Researcher: The starting design is an antibody Fv against the transposase InsH N-terminal domain-containing protein from Sphingomonadaceae, possibly just one domain of it.

The target is: MEPLYFVMAIMGCGDAGAVCEQARVEPIRYRTALECQAAMPEALARNSDLSFPEITGACQQQGMRMAKAKTRPRG

The starting design is: VH: QVQLQESGPGLVKPSETLSLTCTVSGFSLSDYAVHWVRQAPGKGLEWLGVILYSGFKYYNTPFTSRLTISVDTSKNQFSLKLSSVTAADTAVYYCARRNDDYFDHWGQGTLVTVSS VL: EIVLTQSPDFQSVTPKEKVTITCRASQSVSSLLHWYQQKPDQSPKLLIKHASELVSGIPSRFSGSGSGTDFTLTINSLEAEDAATYYCQQTNLLPLTFGQGTKLEIK

Here is the predicted structure of the unmutated complex.
């Protein structure tokens, strides 16, 4: 089973952050949600080519939990 | 059993550097991050920042120029340094263990007073 | 930065009554919102995680609900020991933020 990990989805949003859609998913895998969230400023800078009034990041959980511990590694 | 304990001087002079240590036990540092939070007397909770086992650091925006957080895994210790302190930095300082994305254990807190 | 606004700031309550505290986020935090209790001169204590999951060892009179931007902490049949300040916290985006707090006192 693959351990849980996180990926950065780059969200393209309208004015004032309204109506967001997923524009891109970066391939980098983060061990925890916190590491993904901490990488967000650099990820947004890398994706400044996107043609949206605003962009933001969403850290999405991927993979399957190993051995049913009820906690997720978010950092 | 999980324990976190803050320690450091209770009094710091203005313009000097506040230095604190959080000593932890009962869990692996590779599995849980430890965050720093403070609370000015009579006020709410303010998140300061975190260092991950990997070496990644993130500081809350007002503190990016003054705050240094570090970890010594051989001693199970986290350190916080806040430079150029003023009376506004008077607070109880907490370290807290992050489980998943919430803080499930907190230290008892240590009051730091910034005064001449 | 996500601002969390709690309501009310302060409430004086008779024991056995139902208490409702709200937390509104300036943008969606999904269900990544947690509630803490802090008694005078004590560290915060986690009550509710992920909006509605009661933490083991917390009395069942506490419950949480909501998702997105509007969240509620409910205390059914308030006890005297529930006199404390309550904080919501979001962990959806950095920096992590807390609500300003709701202080409950017992009449």
């Amino acid at each position: 089973m693959e351990p849980l990990y996180f990926v950065m989805a780059i969200m393209g949003c309208g004015d004032a952050g309204a109506v967001c859609e997923q524009a891109r998913v970066e391939p980098i895998r983060y061990r925890t949600a916190l590491e993904c969230q901490a990488a967000m400023p650099e990820a947004l800078a890398r994706n400044s080519d996107l043609s949206f009034p605003e962009i933001t990041g969403a850290c999405q959980q991927q993979g399957m939990r190993m051995a049913k511990a009820k906690t997720r590694p978010r950092g | 059993q999980v324990q976190l304990q803050e320690s450091g001087p209770g009094l710091v002079k203005p313009s000097e550097t506040l230095s604190l240590t959080c000593t932890v036990s009962g869990f692996s540092l590779s599995d849980y991050a430890v965050h720093w939070v403070r609370q000015a007397p009579g006020k709410g909770l303010e998140w300061l920042g975190v260092i991950l086992y990997s070496g990644f650091k993130y500081y809350n925006t007002p503190f990016t120029s003054r705050l240094t957080i570090s970890v010594d895994t051989s001693k199970n210790q986290f350190s916080l340094k806040l430079s150029s302190v003023t009376a506004a930095d008077t607070a109880v300082y907490y370290c807290a263990r992050r489980n998943d994305d919430y803080f499930d254990h907190w230290g008892q807190g240590t009051l730091v007073t910034v005064s001449s | 930065e996500i601002v969390l606004t709690q309501s009310p700031d302060f409430q004086s309550v008779t024991p056995k009554e139902k208490v409702t505290i709200t937390c509104r986020a300036s943008q969606s935090v999904s269900s990544l919102l947690h509630w803490y209790q802090q008694k005078p001169d004590q560290s915060p204590k986690l009550l509710i995680k992920h909006a509605s999951e009661l933490v083991s060892g917390i009395p069942s009179r506490f419950s949480g609900s909501g998702s997105g931007t509007d969240f509620t902490l409910t205390i059914n049949s308030l006890e005297a020991e529930d006199a404390a300040t309550y904080y919501c916290q979001q962990t959806n985006l950095l920096p992590l933020t807390f609500g300003q707090g709701t202080k409950l006192e017992i009449k």

Numbering runs sequentially along each chain. How does the antibody sit?

Modeller: It has no reliable placement on the target. All the structures and effects I describe are computed predictions, plausible but unconfirmed by measurement.

Researcher: Does heavy F56->R with heavy D100->E weaken binding?

Modeller: Yes, it is predicted to. Position 56 in CDR-H2 trades an aromatic ring for a positive charge, and the acid in CDR-H3 grows longer. Neither design has a dependable pose, so contacts cannot say why.

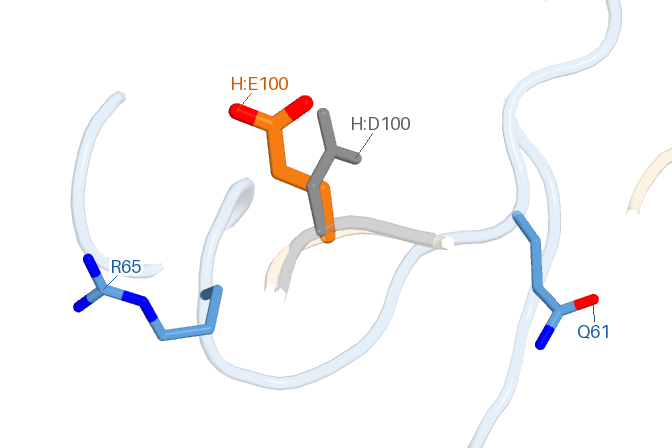
Heavy D100->E near target Q61 and R65, with the old binder laid onto the new pose, the old side chain gray, the new one orange and target residues blue. Each close-up shows one of several predicted models, with close polar atoms joined by dashes; only those that persist from model to model count as bonds in the text.

Researcher: If we introduce heavy R98->H and D100->G instead, should we expect the binder to improve?

Modeller: No, expect a decline. CDR-H3 gives up two charged side chains for a mostly neutral ring and a flexible glycine, and its position on the target stays unresolved.

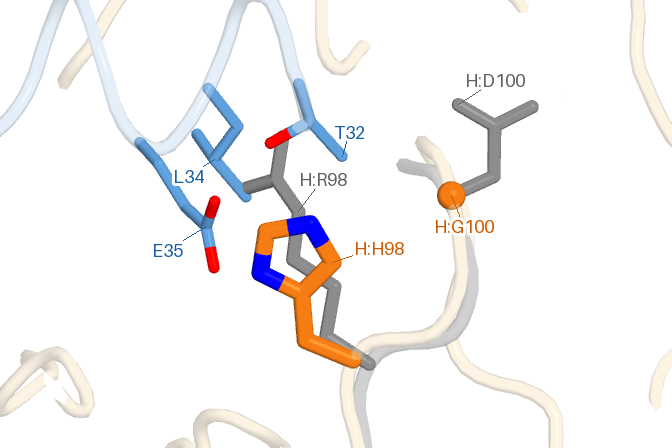
Heavy R98->H and D100->G near target T32, L34 and E35, overlaid in the new pose.

Researcher: How do heavy Y58->L and Y102->F affect recognition of the target?

Modeller: Predicted recognition suffers. CDR-H2 loses a ring and CDR-H3 a hydroxyl, but there are no trustworthy contacts to interpret.

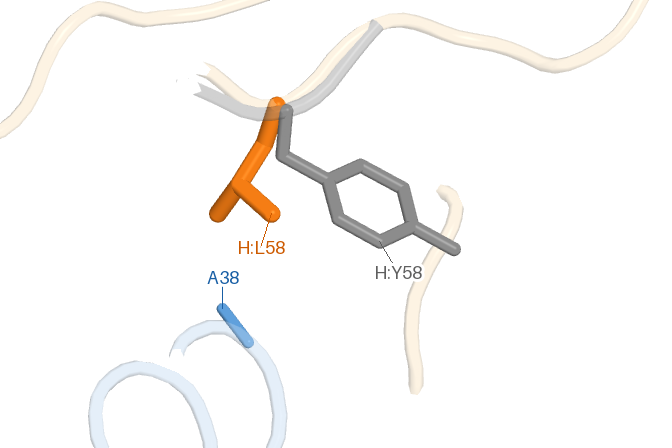
Heavy Y58->L near target A38, overlaid in the new pose.

Researcher: Does heavy A33->N leave binding unchanged?

Modeller: No, modelled binding goes down. A methyl group in CDR-H1 becomes a larger, polar amide. With the pose still uncertain, I cannot tell whether size or polarity matters.

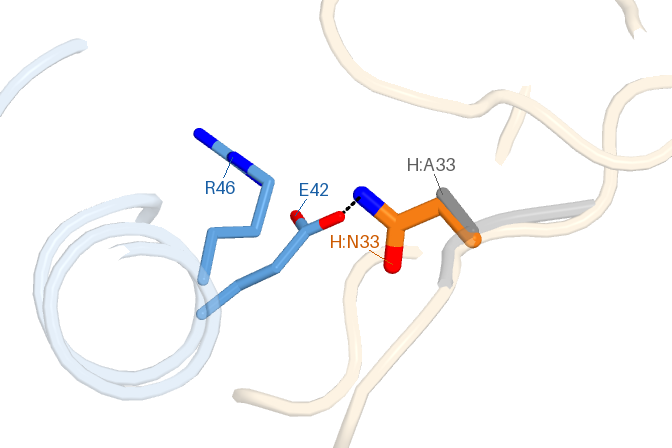
Heavy A33->N near target E42 and R46, overlaid in the new pose.

Researcher: What do heavy D100->Q and light L32->Y do to the strength of the complex?

Modeller: They are predicted to weaken it. CDR-H3 loses a negative charge and CDR-L1 gains an aromatic ring, again without a settled pose to explain the result.

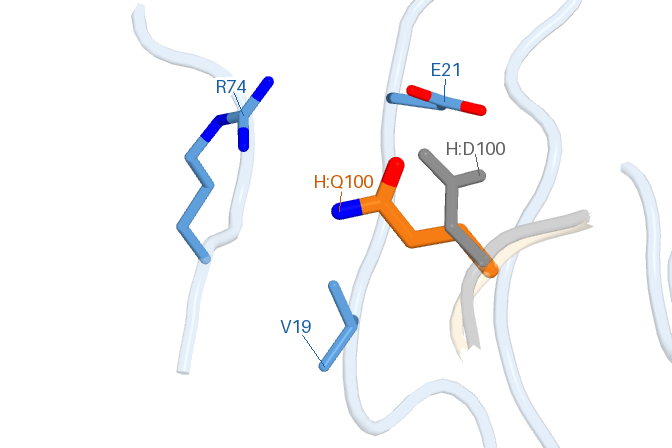
Heavy D100->Q near target V19, E21 and R74, overlaid in the new pose.

Researcher: Do heavy D100->N and D101->E weaken binding?

Modeller: Yes, in the prediction they do. Both are conservative CDR-H3 changes, one neutralising an acid and the other lengthening its neighbour. The contacts remain unknown, and the starting sequence is still the working design.

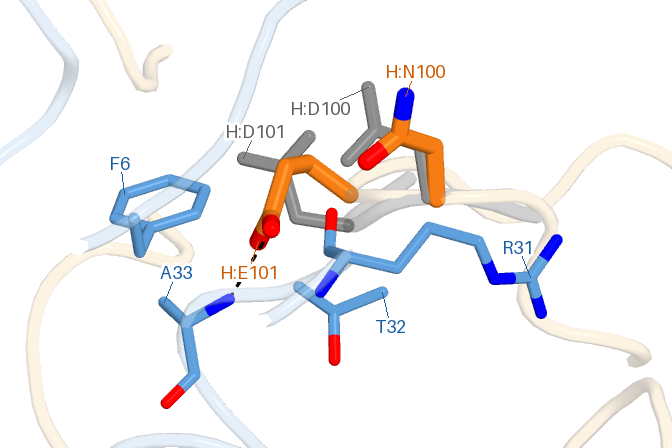
Heavy D100->N and D101->E near target F6, R31, T32 and A33, overlaid in the new pose.

Researcher: With heavy Y32->F and F56->I, should we expect a better binder?

Modeller: Yes, improvement is expected, and both changes enter the working design. The antibody now takes a definite pose. Position 32 in CDR-H1 sheds a hydroxyl, and position 56 becomes smaller and branched while staying hydrophobic. Neither touches the target consistently, so direct contacts do not explain the gain, and I cannot credit either alone.

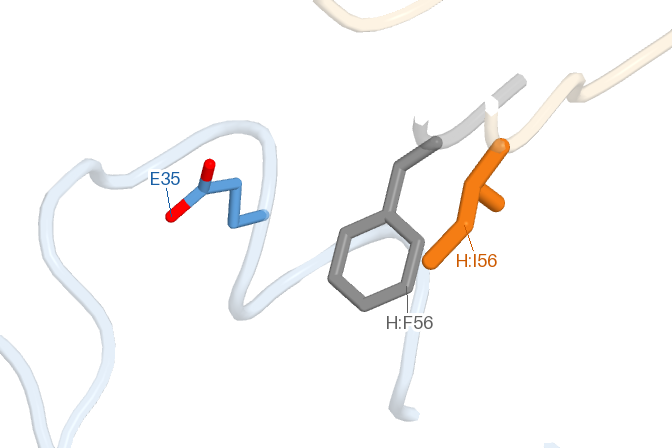
Heavy F56->I near target E35.

Researcher: Could you help me understand the effect of light L32->Y and L93->S on recognition?

Modeller: Predicted recognition suffers badly. In the working design, light L32 rests against target R72, and light L93 in CDR-L3 against target M40. With the changes, the pose becomes uncertain. Small, polar serine is probably a poor substitute for leucine beside a methionine, though the bulkier tyrosine may also contribute.

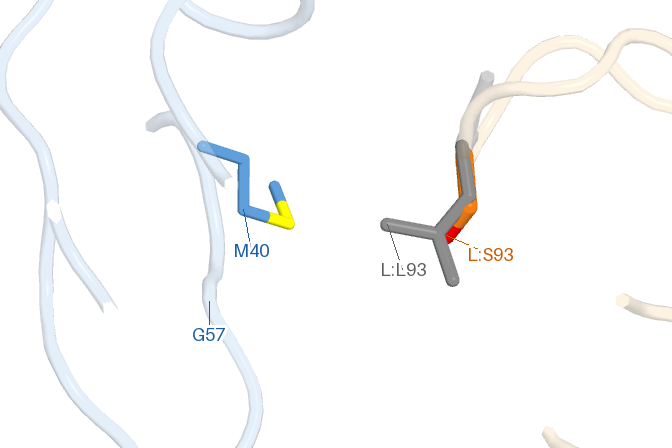
Light L93->S near target M40 and G57, overlaid in the earlier design's pose.

Researcher: Does heavy L52->F leave binding unchanged?

Modeller: No, predicted binding goes up sharply, and the working design takes this change. The leucine in CDR-H2 lies against target L34 and E35. Phenylalanine keeps both and also reaches A38, a turn further along the target helix.

The antibody shifts too. Heavy S30 gains a backbone hydrogen bond to target R31, heavy Y53 settles against that arginine, and heavy S54 hydrogen-bonds to target E35. In exchange, heavy V50 leaves target L34, heavy Y58 leaves target P41, and light T91 loses its backbone hydrogen bond to target Q37. My inference is that the broad ring covers the helix better and brings its neighbours to their polar partners.

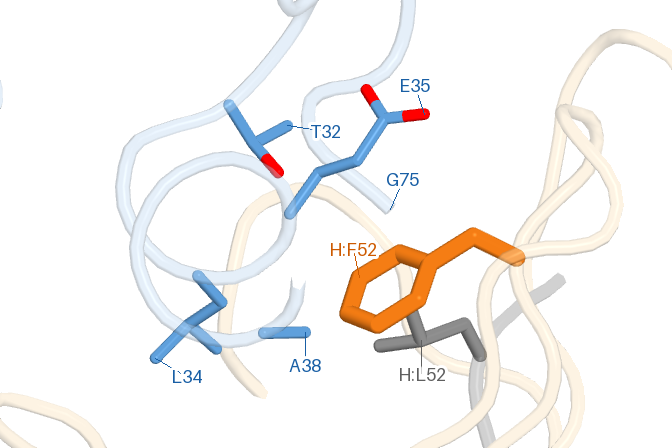
Heavy L52->F among target T32, L34, E35, A38 and G75.

Researcher: What does heavy F52->L together with D100->G do to the strength of the complex?

Modeller: It weakens the modelled complex greatly. The ring covering target L34, E35 and A38 is gone, as is the aspartate that grazes target R74 and G75, and no clear pose remains. Returning to leucine probably costs something, but this pair cannot separate out the glycine's share.

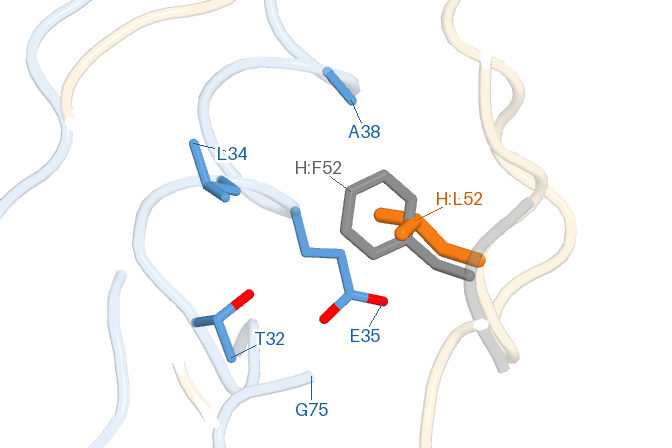
Heavy F52->L near target L34, E35 and A38, overlaid in the earlier design's pose.

Researcher: Does heavy F52->L weaken binding when paired with heavy F32->D?

Modeller: Yes, predicted binding falls. Position 32 makes no lasting contact in either form. Leucine still reaches target L34, E35 and A38, but the antibody moves. Heavy V50 regains target L34, and heavy R98 and light T91 hydrogen-bond to target Q37. Meanwhile, heavy Y53, S54 and I56 lose their contacts with target R31, E35 and Y30, respectively. This suggests that phenylalanine matters for how it seats the loop, beyond simply reaching A38.

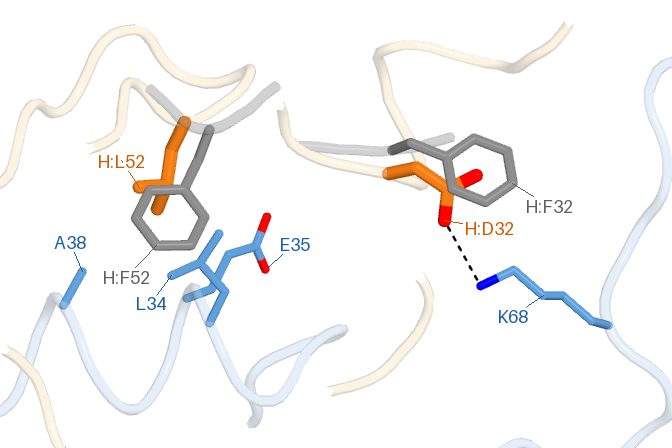
Heavy F52->L and F32->D with target L34, E35, A38 and K68, overlaid in the new pose.

Researcher: If we introduce heavy K57->T, should the binder improve?

Modeller: No, expect no meaningful change. Lysine and threonine at this CDR-H2 position both just brush target A38, so the charge seems to matter little. The working design stays as it is.

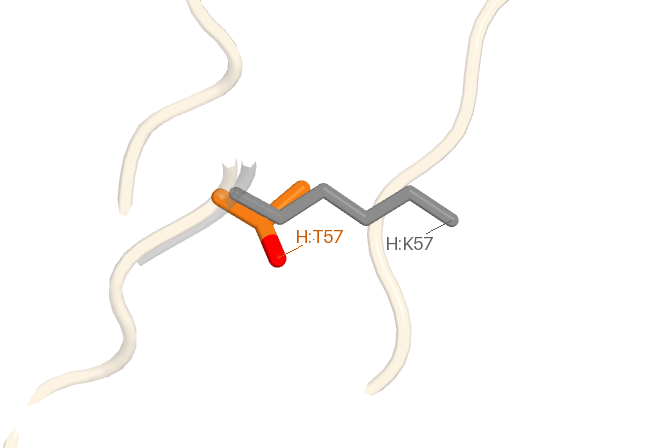
Heavy K57->T, with no target residue close enough to draw.

Researcher: How is recognition affected by heavy F52->Y and I56->E?

Modeller: It is predicted to suffer severely. In the working design, heavy F52 covers target L34, E35 and A38, while heavy I56 nestles against target Y30, E35, A38 and A39. The new design has no reliable pose. Glutamate would put a charge on a largely nonpolar patch beside another acid, and the tyrosine hydroxyl may be hard to bury. Either could be responsible.

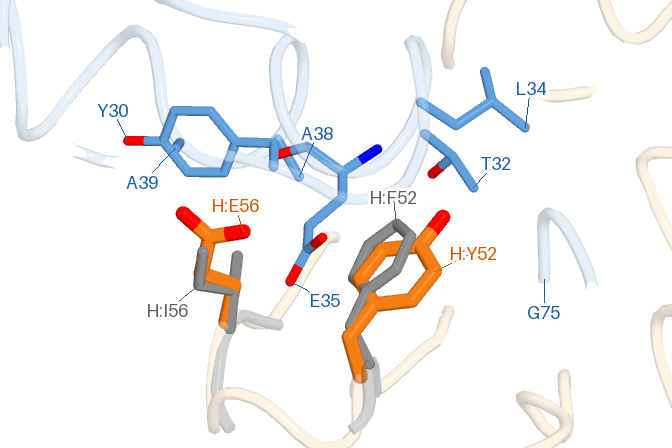
Heavy F52->Y and I56->E near target Y30, L34, E35, A38 and A39, overlaid in the earlier design's pose.

Researcher: Do heavy D31->W and Y53->D leave binding unchanged?

Modeller: No, computed binding goes down. Heavy D31 in CDR-H1 skims target R31 and G75, and tryptophan skims only the arginine. Heavy Y53 leans on target R31, whereas aspartate forms a salt bridge with it but also sits near target E35. Repulsion between the acids and the loss of ring packing may outweigh the salt bridge, although the tryptophan could play a part.

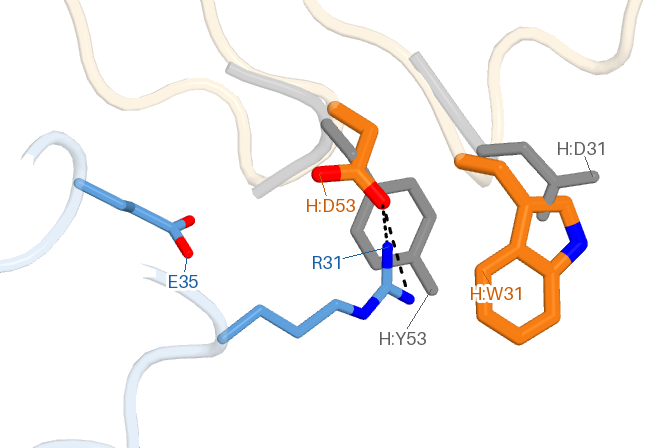
Heavy Y53->D and D31->W near target R31 and E35, overlaid in the new pose.

Researcher: What does heavy D100->G alone do to the strength of the complex?

Modeller: It is predicted to weaken it greatly. Aspartate only grazes target R74 and G75, and glycine grazes P73 and R74, so the contacts hardly account for so large a drop. Lost attraction to the arginine or a floppier CDR-H3 are possibilities. Charge may not be everything, since the earlier design with glutamate here also declines, albeit with a second change.

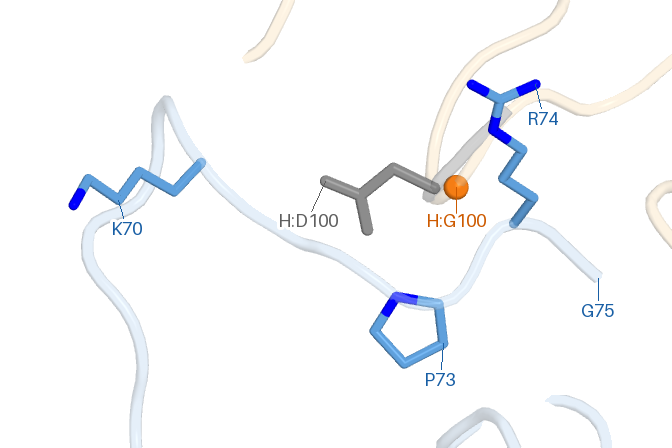
Heavy D100->G near target K70, P73, R74 and G75.

Researcher: Do heavy K57->T and R98->M weaken binding?

Modeller: No, they are predicted to strengthen it, and both join the working design. Position 57 still only brushes target A38. Heavy R98 presses against target L34 and G75 and hydrogen-bonds to the G75 backbone, while methionine keeps just the L34 contact. Since K57->T alone makes little difference, methionine is the likely source of the gain. An uncharged, flexible side chain probably suits that leucine well enough to offset the lost hydrogen bond.

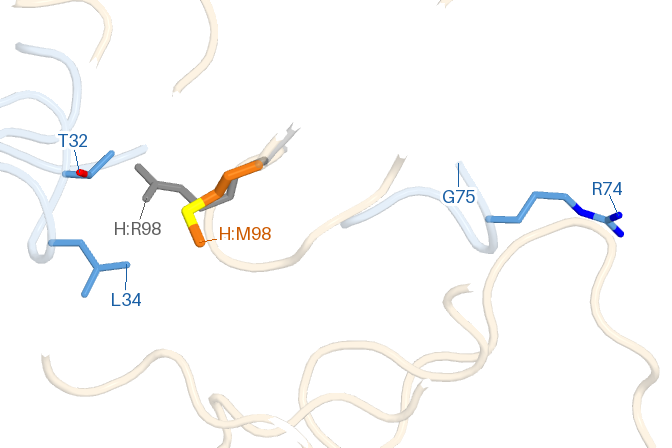
Heavy R98->M near target T32, L34, R74 and G75.

Researcher: If we add heavy D31->W and Y58->I, should we expect improvement?

Modeller: No, expect a steep decline. Tryptophan lies against target R31, which the aspartate scarcely reaches, and isoleucine keeps the tyrosine's contact with target A38. However, the pose shifts and heavy I56 loses target Y30. That disturbance may matter more than the added packing. I cannot single out either change, as tryptophan at 31 and loss of the ring at 58 each appear in another paired design that declines.

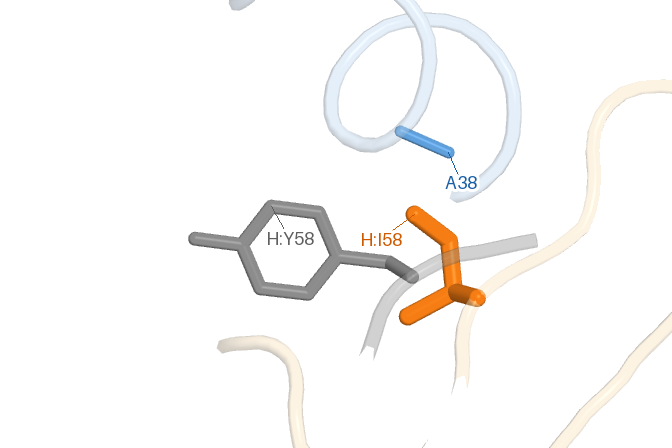
Heavy Y58->I near target A38.

Researcher: Which design is best overall?

Modeller: The one carrying heavy Y32->F, L52->F, F56->I, K57->T and R98->M, with the light chain unchanged. It is predicted to bind far better than the start, with moderate confidence in its interface.

Its sequence is: VH: QVQLQESGPGLVKPSETLSLTCTVSGFSLSDFAVHWVRQAPGKGLEWLGVIFYSGITYYNTPFTSRLTISVDTSKNQFSLKLSSVTAADTAVYYCARMNDDYFDHWGQGTLVTVSS VL: EIVLTQSPDFQSVTPKEKVTITCRASQSVSSLLHWYQQKPDQSPKLLIKHASELVSGIPSRFSGSGSGTDFTLTINSLEAEDAATYYCQQTNLLPLTFGQGTKLEIK

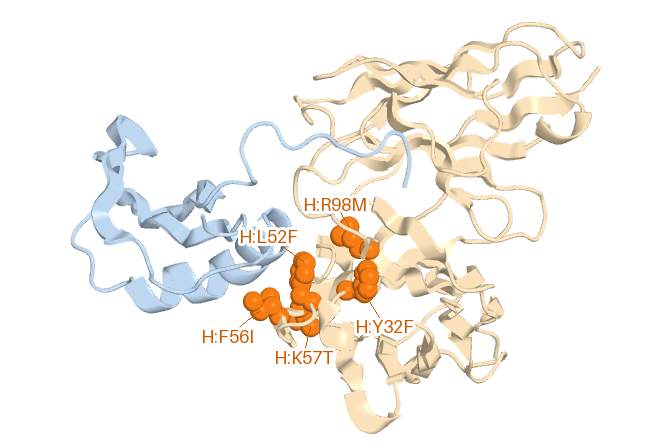
The whole final complex, with the target pale blue, the binder pale orange and side chains that differ from the start as orange spheres.

Researcher: What does this target want from a binder?

Modeller: The predictions favor hydrophobic cover over the target helix around L34 and A38. That means phenylalanine at heavy 52 spanning both, with heavy M98 and light L96 on L34, heavy Y58 on A38, and light L94 across L34, Q37 and A38. A branched, nonpolar heavy I56 extends the cover to target Y30 and A39.

Around that patch, they favor neutral hydrogen-bonding partners. Heavy Y53 and S54 bond to target E35, and the tyrosine ring also rests on target R31. Backbone hydrogen bonds link heavy S30 to target R31, and light N92 and L94 to target Q37.

They also favor keeping heavy D100 despite its slight contact. The clearest things to avoid are glycine there and leucine at heavy 52. Less certainly, because the evidence comes from paired changes, they disfavor acids at heavy 53 and 56 near target E35, tryptophan at heavy 31, an aliphatic side chain at heavy 58, and replacing light L32 and L93.